The target is a type II toxin-antitoxin system Phd/YefM family antitoxin from Pseudomonadota.

Target sequence: MRTISFSAARANLKAVMDRVVEDRAPVAIIRQTAEGVVMVSASEWEAIEETLHLLRAPGNAARLTESIAELDSGSASDGQQQ

Starting binder: SKAAEKRAEKVALAALDLFDEAAKRAAASGSKDPLSLIIVVGGGNSPPSLRVIASKGGRTVIVRRPNVDDDDEEEVERAIDAIRDVLLN

The two are predicted to dock like this:
Amino acid sequence: MRTISFSAARANLKAVMDRVVEDRAPVAIIRQTAEGVVMVSASEWEAIEETLHLLRAPGNAARLTESIAELDSGSASDGQQQ
Amino acid sequence: SKAAEKRAEKVALAALDLFDEAAKRAAASGSKDPLSLIIVVGGGNSPPSLRVIASKGGRTVIVRRPNVDDDDEEEVERAIDAIRDVLLN
Repeated sequence: MRTISFSAARANLKAVMDRVVEDRAPVAIIRQTAEGVVMVSASEWEAIEETLHLLRAPGNAARLTESIAELDSGSASDGQQQ
Repeated sequence: SKAAEKRAEKVALAALDLFDEAAKRAAASGSKDPLSLIIVVGGGNSPPSLRVIASKGGRTVIVRRPNVDDDDEEEVERAIDAIRDVLLN
């Protein structure tokens, strides 16, 4: 995922938004602190929602920002019992 | 429309600034509440849109900026206020 600073994003916000839509590639907007912001196109967001099925509960946005590691939703179960 | 793009840009900018302030406050207070912001940018054949998903602790708000004209400044302010309430309250 591409990263840019908060100051760069603020100074060039329209261009950043246009590029995210055009490239369909998310951007992380980061500060010197640990927390950052993710900007994503609507089409990519809709695909994530349909694929993961994890957006059924409160707090889903925070789970998305933690990464695609949430792909555990579709994984085969190892536990079988009669 | 260009008016909808300008309003979306205004909401997105305000959301970034509010998140920046929330992060500063969390650092200053030592808060460990989860803090997140996702900006979803519309495009393609849909009406121009923006969706902001803001969370702090267990609170989440989803705000959208539909395709509206310049006369809806109060809706822009309400959207920003909703984001502020979650991030800074």

All structures and outcomes here were computed, and none was checked by experiment.

## Mutant 1: L37V

L37V, in the binder's first strand, raised predicted affinity over the starting design. Like the leucine, the valine packed against target V37 and hydrogen-bonded through its backbone to target V38. The differences lay in the first helix: binder E5 gained a salt bridge to target K14, L16 reached target I29, and D20 hydrogen-bonded to the backbone at target R31, while E9 left target L13. A shorter, strand-favoring side chain may have let the helix settle better. This mutant became the parent.

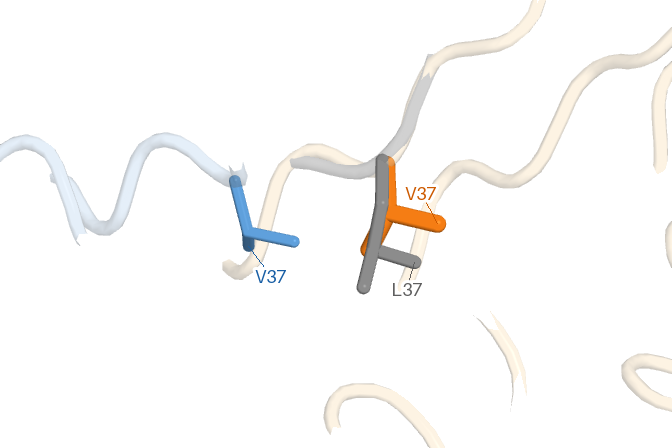
L37V beside target V37, with the old binder laid onto the new pose; old side chains are gray, new ones orange and target residues blue. In every panel, a dashed line is a polar contact in that particular model; the text follows the consensus of the predictions, so the two can differ.

## Mutant 2: A3K

With A3K, predicted affinity stayed about level. Neither alanine nor lysine made steady contact with the target from this spot near the start of the first helix, so the added charge apparently had no partner. The parent was kept.

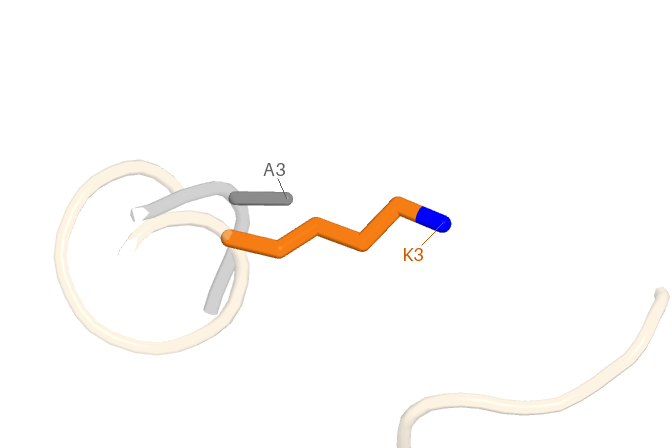
A3K, with the old binder laid onto the new pose and no target residue near enough to draw.

## Mutant 3: V41P

Predicted affinity fell with V41P, in the first strand. Proline still packed against target M17, V21 and M39, but the valine's backbone hydrogen bonds to target V40 and A42 were gone. Proline has no amide hydrogen to donate and fits poorly into a sheet, so it probably frayed the pairing between binder and target strands. Binder D20 also lost its backbone bond to target R31, and a new contact between binder L16 and target L13 did not compensate. The replacement was dropped.

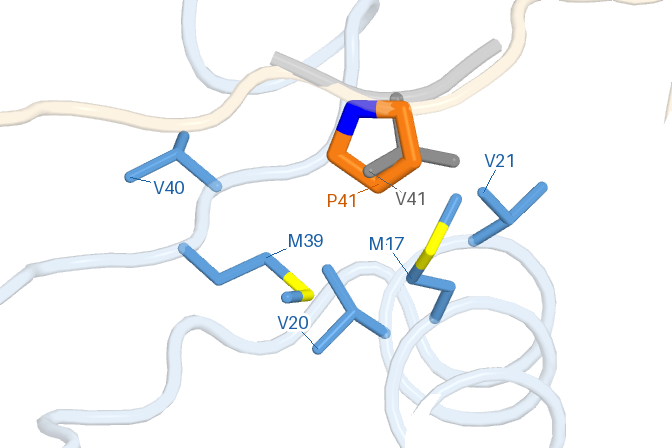
V41P with target M17, V20, V21, M39 and V40.

## Mutant 4: V37E

V37E sent predicted affinity sharply down. The parent's valine had rested against target V37 while its backbone paired with target V38, but the mutant could not be placed reliably on the target at all. The likely cause was a carboxylate forced against a nonpolar surface, where it would shed water with little in return. Valine stayed.

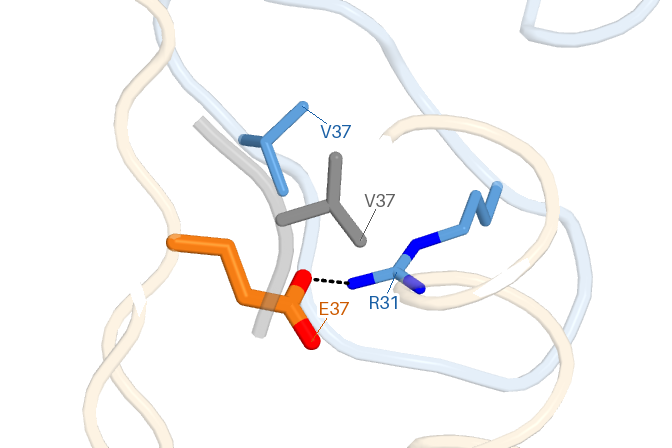
V37E with target R31 and V37.

## Mutant 5: V37L, I53P, D85S

Together, V37L, I53P and D85S lowered predicted affinity. The restored leucine kept the valine's contacts, and position 85, in the second helix, stayed clear of the target. In the second strand, proline gave up the isoleucine's packing on target W45. The binder shifted: its I62 now met W45 and its E9 and L16 met target L13, while F19 left target F6 and E35, and D20 lost its backbone bond to target R31. Undoing the first replacement and putting proline in a strand could both have cost something. None of the three was kept.

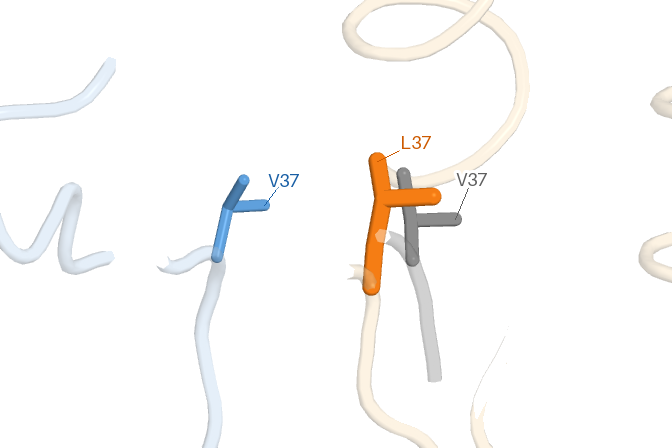
V37L beside target V37.

## Mutant 6: E9L, S36N, T60S

Predicted affinity rose when E9L, S36N and T60S were made together. In the first helix, glutamate at position 9 had packed only on target K14, whereas leucine also reached target L13, and binder E5 added packing against K14. Positions 36 and 60, in the first and third strands, had no steady target contact before or after. The contacts changed around the leucine, but that did not establish it as the cause, since the other replacements could have acted through the binder's fold. All three passed into the new parent.

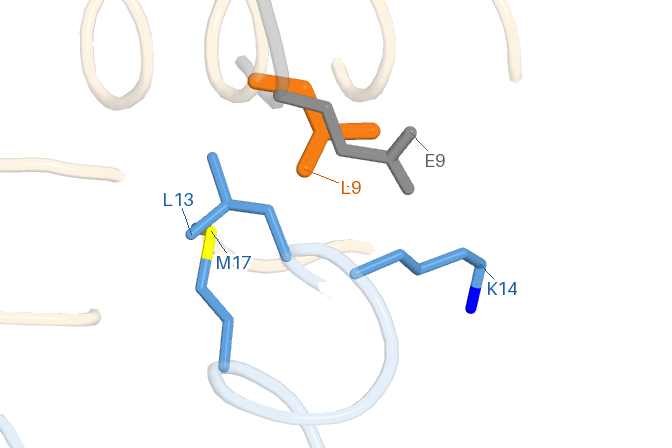
E9L with target L13, K14 and M17.

## Mutant 7: L13R, V40H, G43A

The combination of L13R, V40H and G43A brought a large fall in predicted affinity, and no dependable model of the complex emerged. In the parent, helix residue L13 had packed on target R10 and L13, strand residue V40 had sat against target A42 and W45, and loop residue G43 had only grazed A42. Arginine beside target R10 could have been repelled, and histidine may have suited the nonpolar patch poorly, but the effects could not be separated. The parent stood.

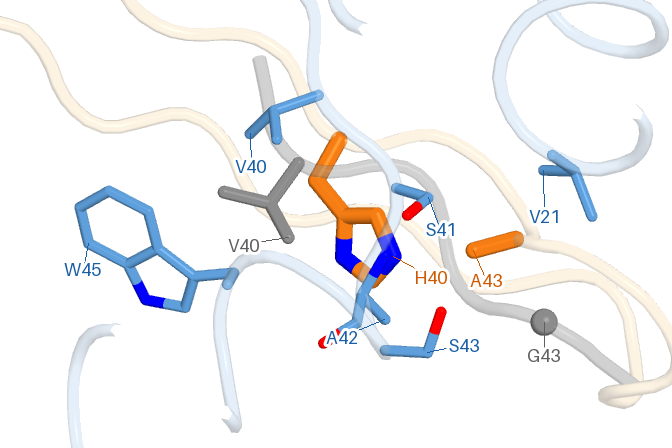
V40H and G43A, laid onto the parent's pose, with target V21, V40, S41, A42, S43 and W45.

## Mutant 8: E5Y, L9E, V37F

Predicted affinity dropped steeply with E5Y, L9E and V37F, and the binder's position became uncertain. Tyrosine could not make the salt bridge that E5 had formed with target K14, and glutamate replaced the leucine lying on target L13 and K14. Phenylalanine put a bulky ring where valine had fitted against target V37. Crowding there was plausible, given that valine had already outdone leucine, though this mutant did not isolate it. The set was discarded.

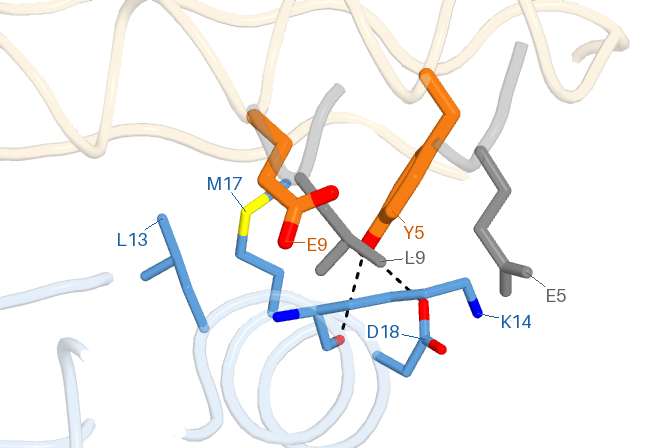
E5Y and L9E with target L13, K14, M17 and D18.

## Mutant 9: L16R

On its own, L16R caused a large fall in predicted affinity. The leucine had projected from the first helix into a hydrophobic cluster of target F6, I29 and V37. With arginine there, no trustworthy bound arrangement was found, presumably because the cluster could not accommodate a long, charged side chain. Leucine was retained.

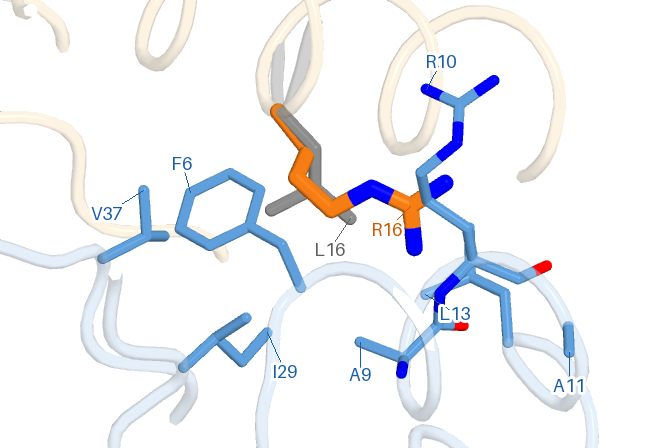
L16R, laid onto the parent's pose, with target F6, A9, R10, A11, L13, I29 and V37.

## Mutant 10: D20Y

D20Y, further along the first helix, reduced predicted affinity. Aspartate had packed on target F6 and formed a salt bridge with target R31. Tyrosine touched both residues but offered no charge to the arginine. Its neighbors suffered too, as binder F19 lost target F6 and binder A23 lost R31. The ring seemed to be a poor trade for a compact ion pair, and the parent was unchanged.

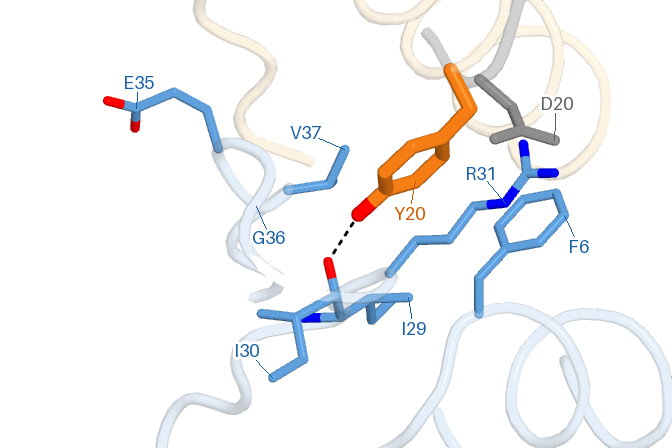
D20Y with target F6, I29, I30, R31, E35, G36 and V37.

## Mutant 11: G43D

For G43D, in the loop after the first strand, predicted affinity went up. Glycine had made only glancing contact with target A42, whereas aspartate packed against target S43 and hydrogen-bonded to it. A short carboxylate is a good acceptor for a serine, and it probably extended the interface just past the paired strands. This mutant took over as the parent.

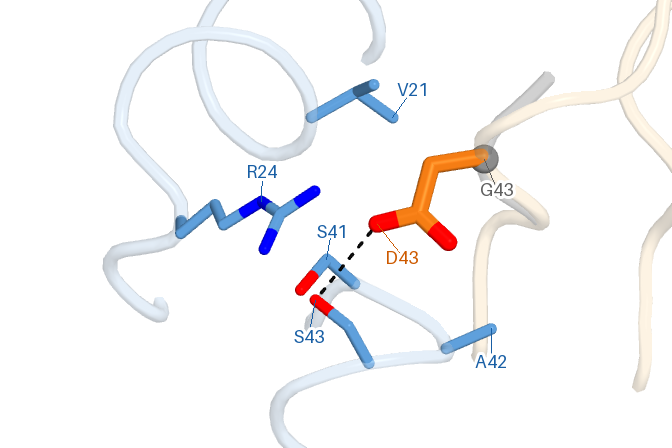
G43D with target V21, R24, S41, A42 and S43.

## Mutant 12: A23G

A fall in predicted affinity followed A23G. From the first helix, alanine had packed against target R31 and E35, while glycine barely brushed R31. Binder L16 gained a contact with target L13, to no net benefit. Losing the methyl group probably cost both packing and helix stability, so alanine remained.

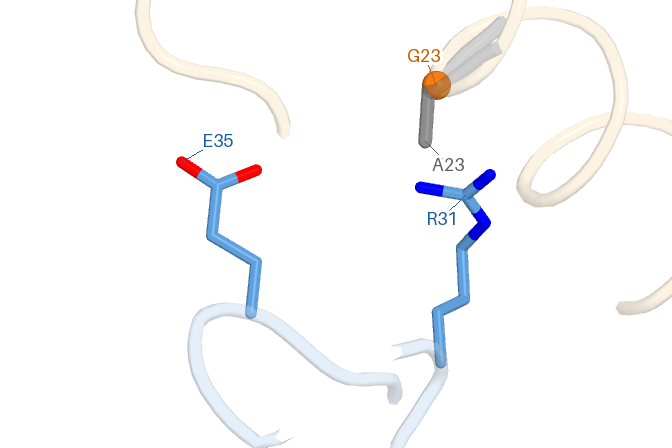
A23G with target R31 and E35.

## Mutant 13: A12R, I39M, D43V

A12R, I39M and D43V together cut predicted affinity severely and left the binding mode unresolved. Binder A12 had lightly touched target L13 and M17, a nonpolar spot that may have lacked room for arginine. I39 had packed on target V37 and M39 while its backbone paired with target V38 and V40, and methionine favors strands less than isoleucine does. Valine could not reproduce the aspartate's side-chain hydrogen bond to target S43. Any of these might have contributed, and none was carried forward.

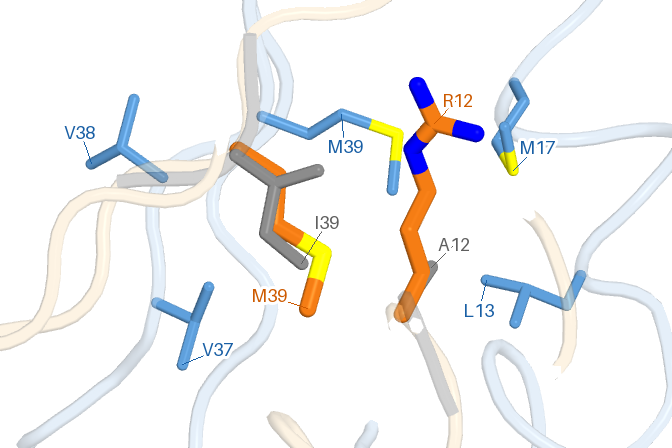
I39M and A12R, laid onto the parent's pose, with target L13, M17, V37, V38 and M39.

## Mutant 14: L16H, F19L, D20E

With L16H, F19L and D20E, all in the first helix, predicted affinity fell far below the parent's, and no credible complex was modelled. Histidine brought polarity to the hydrophobic site filled by L16. Leucine removed the ring with which F19 had covered target F6, R31, E35, G36 and V37. Glutamate kept the charge of D20, which had bridged target R10 and R31, but lengthened its reach. The histidine was a reasonable suspect after L16R, though the blame could not be apportioned. The parent was kept.

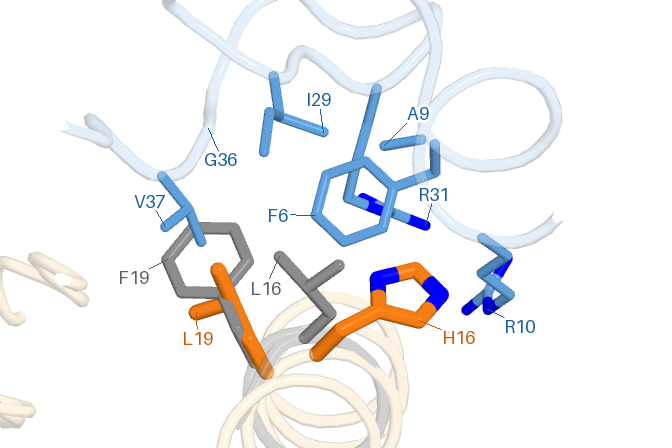
L16H and F19L, laid onto the parent's pose, with target F6, A9, R10, I29, R31, G36 and V37.

## Mutant 15: L9E

L9E alone left predicted affinity essentially unchanged. Glutamate packed on target L13 and K14 as leucine had, presumably through its methylene groups. Binder A12 gained packing on target M17, while binder E5 lost both its packing and its salt bridge with K14. This tolerance suggested that position 9 alone explained neither the rise in mutant 6 nor the fall in mutant 8. The parent kept its leucine.

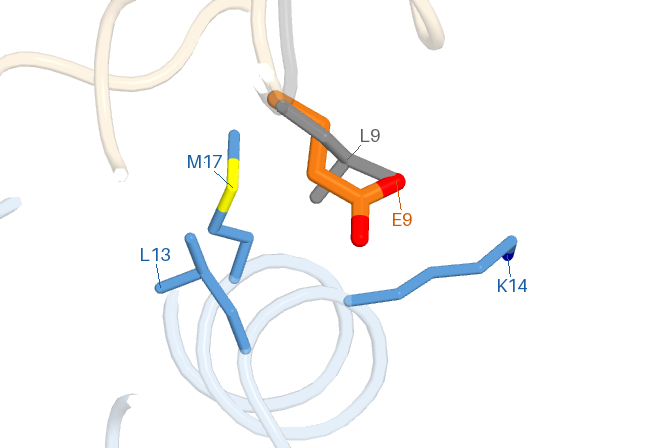
L9E with target L13, K14 and M17.

## Mutant 16: A3K

A3K, made on the current parent, gave no appreciable change in predicted affinity. Once again, neither side chain engaged the target steadily, and the lysine was not adopted.

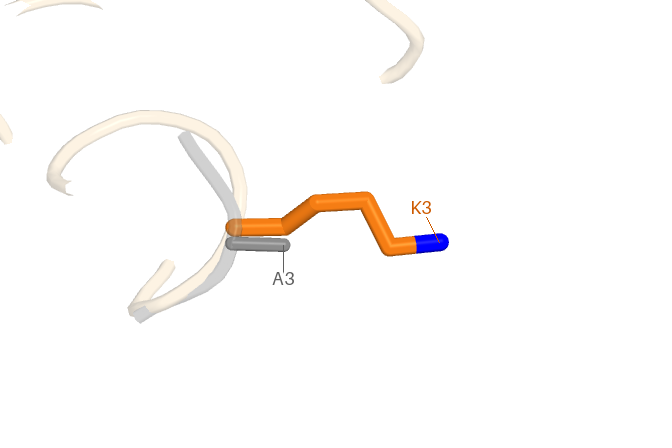
A3K, with no target residue close enough to be shown.

## The final design and its target

The best design was mutant 11, carrying E9L, S36N, L37V, G43D and T60S. Its predicted affinity was far above that of the starting binder, and its interface was modelled with confidence.

Final binder: SKAAEKRALKVALAALDLFDEAAKRAAASGSKDPLNVIIVVGDGNSPPSLRVIASKGGRSVIVRRPNVDDDDEEEVERAIDAIRDVLLN

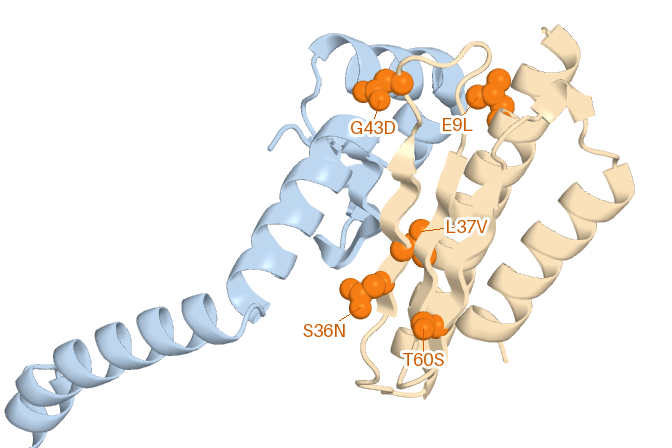
The final complex, with the target pale blue, the binder pale orange and side chains that differ from the start as orange spheres.

The predictions favored a binder that paired a strand with the target's and laid a helix alongside. Binder V37, I39 and V41 supplied backbone hydrogen bonds to target V38, V40 and A42, and their branched hydrophobic side chains covered target M17, V21, V37 and M39. Binder I38, V40 and I53 packed on target W45, and just past the strand an aspartate at binder position 43 suited target S43.

On the helix, the favored arrangement had leucine at 16 against target F6, I29 and V37, with L13 and F19 packing on either side and a small alanine at 23 against target R31 and E35. Acidic D17 and D20 answered target R10, and D20 also bridged target R31. Binder positions 3 and 9 tolerated the alternatives tried.

The predictions argued against charge at binder positions 16 and 37, proline in the paired strand, an aromatic ring in place of D20, and glycine at 23.